# Reading a minibinder interface on a lipocalin-like protein

A phenylalanine stands out on one strand of this binding site, its aromatic ring set in a surface rich in charged side chains. The target is a lipocalin-like domain-containing protein from Flavobacteriales, and its partner is an 88-residue minibinder.

Target sequence: MKKLALLFAGLSLFVATGCNDDDNDTQEFPIVGLWQPIKEVVTTVPVSGSGVSDEITYNDCQKQSRWRFDEGSSGKRNNVEESPNPGQCDTVFERPFTYTYNKSDKRVEIKYQGIATPDKGKVTTLNDTTLNLTIEDTTDPNEYHSVTYTLKRIPQ

Starting binder: GLSKKFLVQIIERVIRRQRRYGLISITKDGEVIVDVKASGVSKETARTINEKFTYALKELEDPNLTHEKALEPLDIVYEGFKIIMNAN

Modelled complex:
Amino acid sequence: MKKLALLFAGLSLFVATGCNDDDNDTQEFPIVGLWQPIKEVVTTVPVSGSGVSDEITYNDCQKQSRWRFDEGSSGKRNNVEESPNPGQCDTVFERPFTYTYNKSDKRVEIKYQGIATPDKGKVTTLNDTTLNLTIEDTTDPNEYHSVTYTLKRIPQ
Amino acid sequence: GLSKKFLVQIIERVIRRQRRYGLISITKDGEVIVDVKASGVSKETARTINEKFTYALKELEDPNLTHEKALEPLDIVYEGFKIIMNAN
Repeated sequence: MKKLALLFAGLSLFVATGCNDDDNDTQEFPIVGLWQPIKEVVTTVPVSGSGVSDEITYNDCQKQSRWRFDEGSSGKRNNVEESPNPGQCDTVFERPFTYTYNKSDKRVEIKYQGIATPDKGKVTTLNDTTLNLTIEDTTDPNEYHSVTYTLKRIPQ
Repeated sequence: GLSKKFLVQIIERVIRRQRRYGLISITKDGEVIVDVKASGVSKETARTINEKFTYALKELEDPNLTHEKALEPLDIVYEGFKIIMNAN
């Protein structure tokens, strides 16, 4: 069925010792799931200077945000922020989306309903607990910009 | 609680995303322009958001801005973002 997957087994004989197999019992870590964001890293690299990264650790309101990736390439994201009213959290963004995820090059696209421009980026970590998802912005030719979200899987 | 730096970063993220989606642009003079066609808001609503967002971003450039005074610009961007994102 998936004979193309055999092409990734080149030098992996040393990696295959232990529990590295390709059947349905292997530890594949799907992007499908419900995910809680816990932090982000904002990276800016100007063409004429050094890159800068800033880490933003989310507060309790922001950790109520959810990314849901469903089977069938659909999902939903909502962002929760602290309200200007003390002691309150408000949802400030909530949209269903469609997505693509290519496991071979780790590229991801997310198309929010009603927004013509998709988010584009890549998965840099995906295991049973953690998804690191980088969304890139190259619309300014003088500056590379990205946000890497760190998301924790919520057991279903 | 939130630090001034953290509040400014939240606002910058919201504005950057809306720019990337083509919903707003920022002129060389720092004026915010809502794209009426892309966003679907009315011209009257766009004019109001243009004025309020431009004010809010200018306030956030003040090096003497206190945490308490940053809450107003945050509220402005927060409410305008909800209006733009609810227009279809």

All structures and binding effects here are computed predictions, not measurements.

That phenylalanine is target Phe93. Binder helix 3 lies against it and neighbouring Val92, while helix 1 presents several arginines to the target's acidic residues. Each round is compared with the working design, the best sequence so far.

## Round 1: Y21E

If the binder is mutated by Y21E, it is predicted to bind far less strongly. Tyr21, in helix 1, rests against target Tyr112, Ile115 and Asp119, hydrogen-bonding to the last. The variant cannot be placed reliably on the target. Glutamate probably sacrifices hydrophobic packing while bringing a negative charge near Asp119.

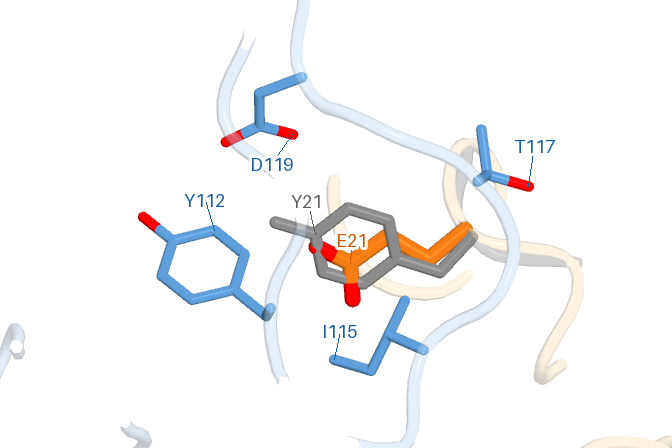
Y21E overlaid on the earlier pose near target Tyr112, Ile115 and Asp119, with the old side chain gray, the new one orange and target residues blue. Only one of the repeated predictions is pictured each time, with dashes for its possible hydrogen bonds; a bond that most other predictions lack is treated as absent in the text.

## Round 2: R16A

The mutation under evaluation is R16A, and the result is a much looser predicted binder. Arg16, in helix 1, forms a salt bridge with target Glu143 and both touches and hydrogen-bonds to His145. Alanine has neither the reach nor the charge for this, which may explain why no dependable binding mode emerges.

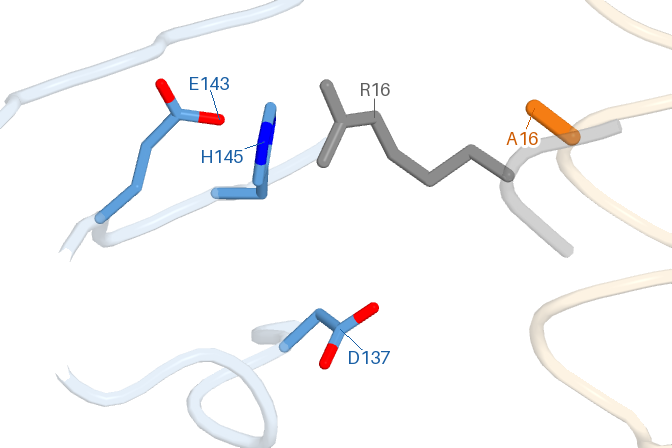
R16A beside target Asp137, Glu143 and His145.

## Round 3: R16T/N88D

Relative to the working design, R16T/N88D greatly weakens the modelled association and leaves the binder's placement uncertain. Threonine is polar but probably too short to replace Arg16 at target Glu143 and His145. The binder's terminal Asn88 only grazes target Arg95. Losing the arginine could suffice, as round 2 suggests, but the two effects are not separated.

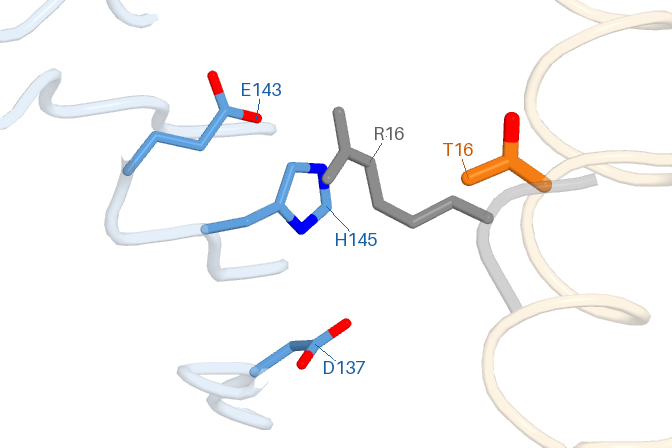
R16T beside target Asp137, Glu143 and His145.

## Round 4: I10N/V14F

The I10N/V14F variant is expected to bind far more avidly than the working design. In helix 1, Ile10 scarcely reaches target Gln62 and Glu81, whereas Asn10 hydrogen-bonds to both. Val14 has no consistent partner, but the larger Phe14 lies against target Glu81.

Elsewhere, binder Arg17 gains a hydrogen bond to target Asn79, while some contacts disappear, including the salt bridge from binder Arg20 to target Asp137. Better polar matching and fuller packing plausibly outweigh the losses, though neither mutation can take sole credit. Both are carried forward.

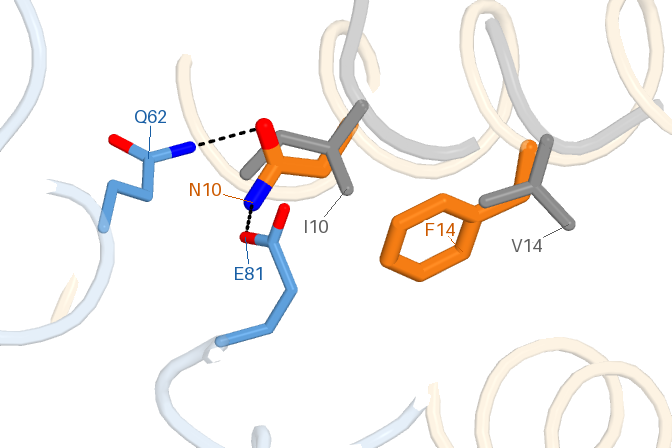
I10N/V14F with target Gln62 and Glu81.

## Round 5: Y21A

When Y21A is applied, predicted binding weakens sharply, and no convincing complex forms. Alanine removes the ring that meets target Tyr112 and Ile115, along with the hydrogen bond to Asp119. Since it adds no charge, repulsion need not be the whole explanation for round 1.

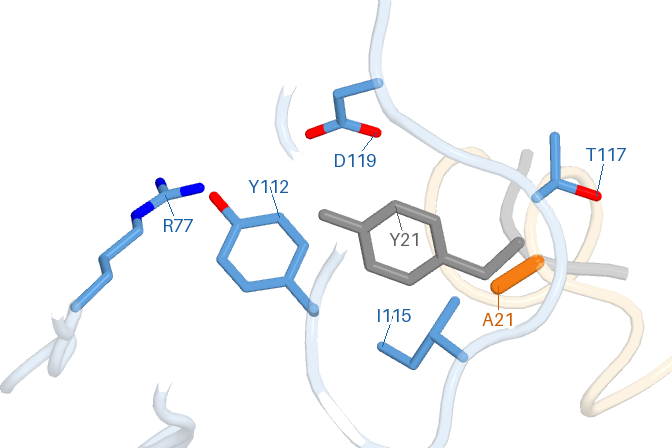
Y21A near target Tyr112, Ile115 and Asp119.

## Round 6: R13S

Given R13S, computed binding drops steeply. Arg13, in helix 1, forms salt bridges with target Glu40 and Glu81 and lies along Glu40 and Ile56. The variant has no trustworthy pose, presumably because a short, neutral serine cannot span the two carboxylates.

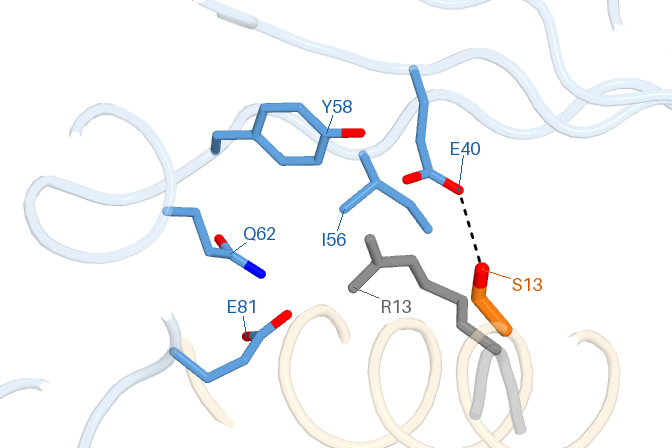
R13S among target Glu40, Ile56 and Glu81.

## Round 7: A87E

If the binder receives A87E, it is predicted to bind much less strongly. Either residue at this loop position merely brushes target Arg95, so local contacts do not explain the result. Farther away, binder Arg13 loses its salt bridge to target Glu81 and its packing against Glu40, and binder Arg17 loses its bond to target Asn79. These losses may outweigh the restored bridge from binder Arg20 to target Asp137.

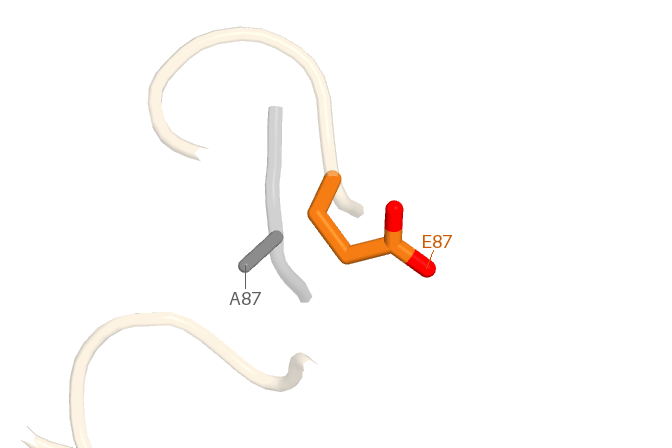
A87E, with no target residue close enough to draw.

## Round 8: Y21F

Here Y21F is evaluated, giving about as tight a predicted binder as the working design. Phenylalanine gives up the hydrogen bond to target Asp119 but keeps the packing and adds target Phe93. The hydroxyl therefore seems dispensable when the ring remains. The working design keeps Tyr21.

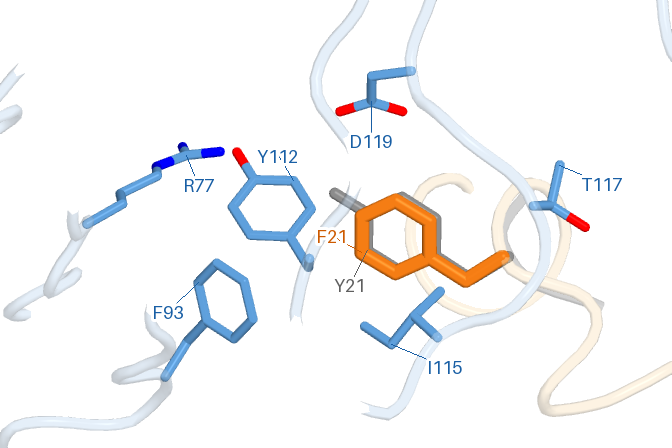
Y21F among target Phe93, Tyr112, Ile115 and Asp119.

## Round 9: L2K

Relative to the working design, L2K leaves the modelled association essentially unaltered. Leu2, in the binder's opening loop, leans on target Glu82. Lysine preserves that contact and adds a salt bridge, whose benefit may be offset by the cost of shedding water. Leu2 stays.

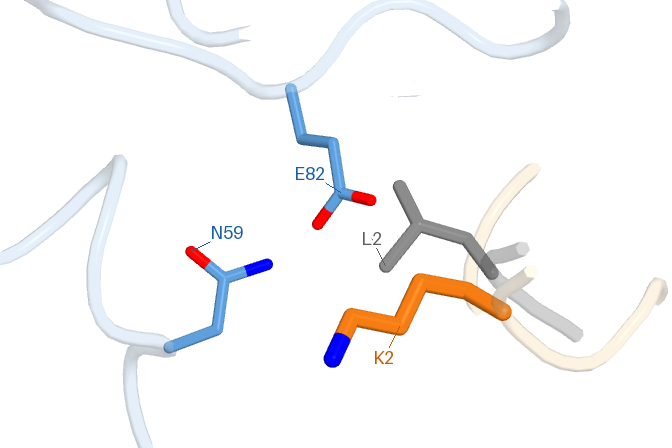
L2K near target Asn59 and Glu82.

## Round 10: F6Q

The F6Q variant is expected to bind more avidly than the working design. Phe6, in helix 1, sits against target Gln62, whereas Gln6 makes no lasting contact. Meanwhile, the backbone of binder Gly1 gains a hydrogen bond to target Glu82. Removing a bulky ring from a polar patch may let the binder's N-terminus settle better. F6Q joins the working design.

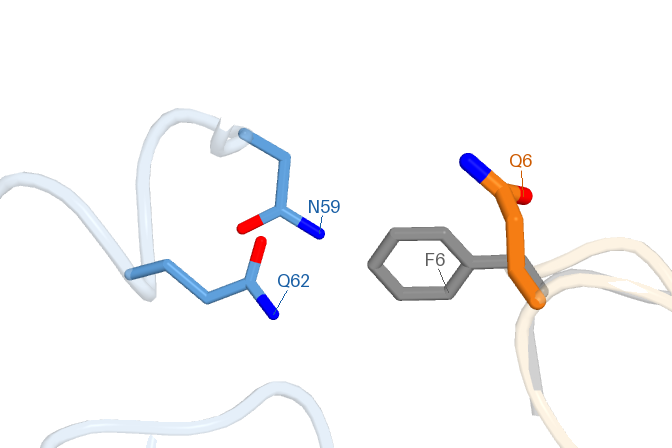
F6Q near target Asn59 and Gln62.

## Round 11: F81E

When F81E is applied, the predicted hold on the target weakens greatly. Binder Phe81, in helix 3, covers target Val92, and the variant finds no reliable placement. A carboxylate is probably a poor substitute for a ring against this nonpolar side chain.

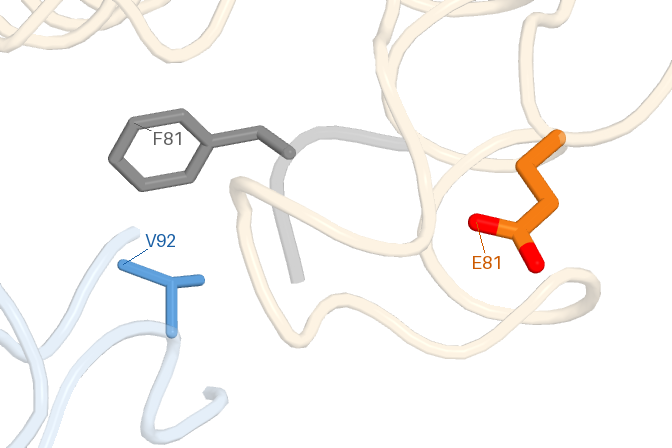
F81E overlaid on the earlier pose beside target Val92.

## Round 12: M85L/N86E

Given M85L/N86E, computed binding falls a long way. In helix 3, Met85 contacts target Phe93 and makes a backbone hydrogen bond to Arg95. Leu85 touches target Thr91, Phe93 and Glu94 but lacks that bond. Binder Asn86 hydrogen-bonds to the backbone of target Val92, while Glu86 has no stable partner.

Other contacts shift too, with binder Tyr78 losing its bond to target Asp90. The lost hydrogen bonds may matter more than the added packing, but neither mutation is tested alone.

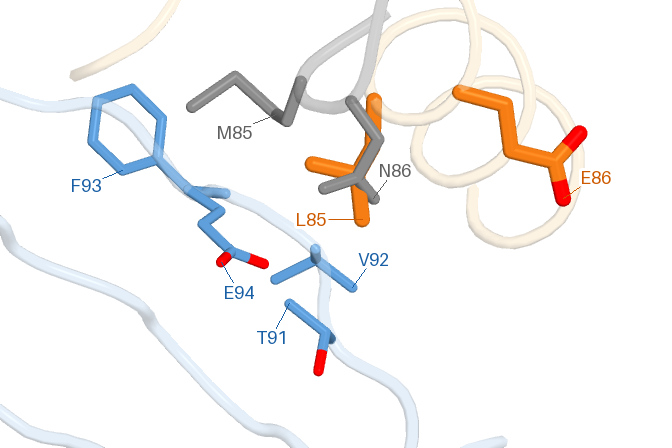
M85L/N86E near target Thr91, Val92, Phe93 and Glu94, with the old binder overlaid on the new pose.

## Round 13: F14N/Y21I

If the binder carries F14N/Y21I, it is predicted to bind about as strongly as the working design. Asn14 replaces packing against target Glu81 with a hydrogen bond. Ile21 retains target Tyr112 and Ile115, adds Phe93 and loses Asp119. Neither position appears to demand a ring, although opposing effects could be cancelling. The pair is not adopted.

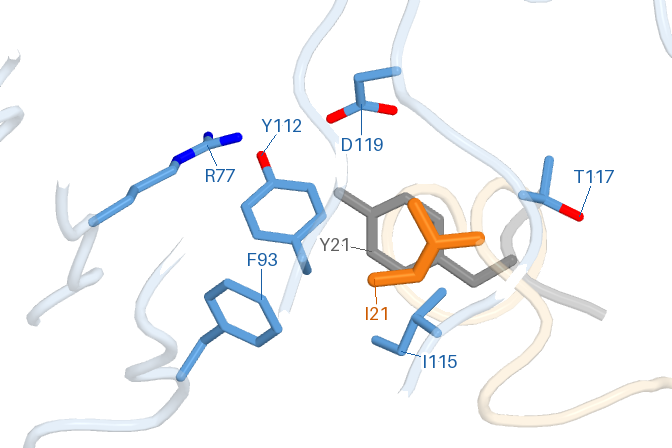
Y21I among target Phe93, Tyr112, Ile115 and Asp119.

## Round 14: L74Y

The mutation evaluated is L74Y, and it yields a tighter predicted binder. Leu74, in helix 3, rests on target Pro84. Tyrosine keeps that contact and adds a hydrogen bond to the backbone of target Glu82, plausibly anchoring the helix better. Binder Asn10 also regains its bond to target Gln62, which comes and goes between models. L74Y is carried forward.

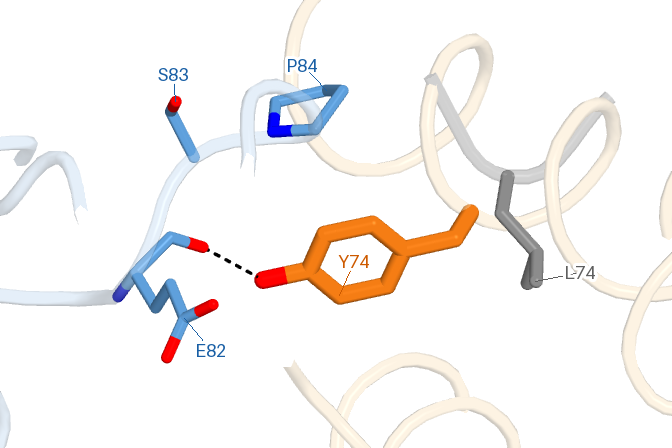
L74Y beside target Glu82, Ser83 and Pro84.

## Round 15: R19K

Relative to the working design, R19K makes no appreciable difference to the modelled association. Arg19, in helix 1, only skims target Thr139, and lysine has no persistent contact. A swap that preserves charge at the rim probably disturbs little. Arg19 stays.

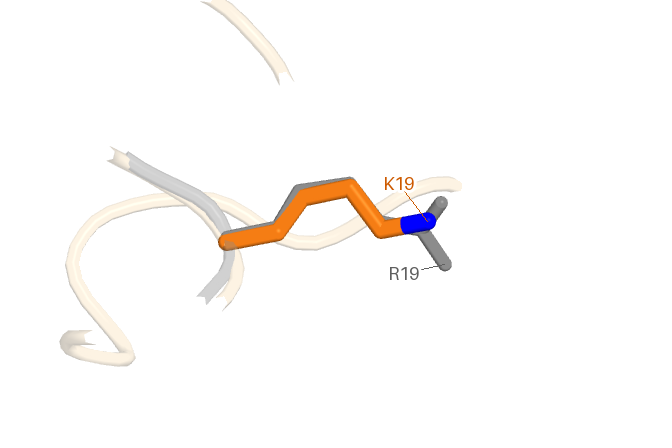
R19K, with no target residue near enough to show.

## The resulting design

The best design overall carries F6Q/I10N/V14F/L74Y and is predicted to bind far better than the start.

Final sequence: GLSKKQLVQNIERFIRRQRRYGLISITKDGEVIVDVKASGVSKETARTINEKFTYALKELEDPNLTHEKALEPYDIVYEGFKIIMNAN

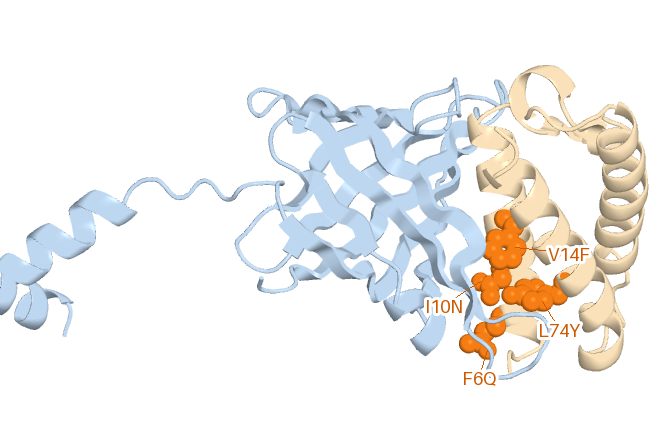
The final complex, with the target pale blue, the binder pale orange and side chains that differ from the start as orange spheres.

## What this target wants

On binder helix 1, the predictions favor arginine at position 13, facing target Glu40 and Glu81, and at 16, facing target His145. They favor a substantial hydrophobic side chain at 21, against target Tyr112 and Ile115: tyrosine or phenylalanine, or isoleucine when paired with F14N. Binder Asn10 and Phe14 together suit target Gln62 and Glu81, and glutamine is preferred to phenylalanine at binder position 6.

On helix 3, they favor Tyr74, which combines packing with a hydrogen bond, and Phe81 over target Val92. Binder Met85 and Asn86 are best kept together along the strand bearing target Phe93.

The changes to avoid, by these predictions, are short side chains at binder positions 13, 16 and 21, glutamate at 21, 81 or 87, and the M85L/N86E pair. Lysine at 2 or 19 is tolerated but brings no predicted gain.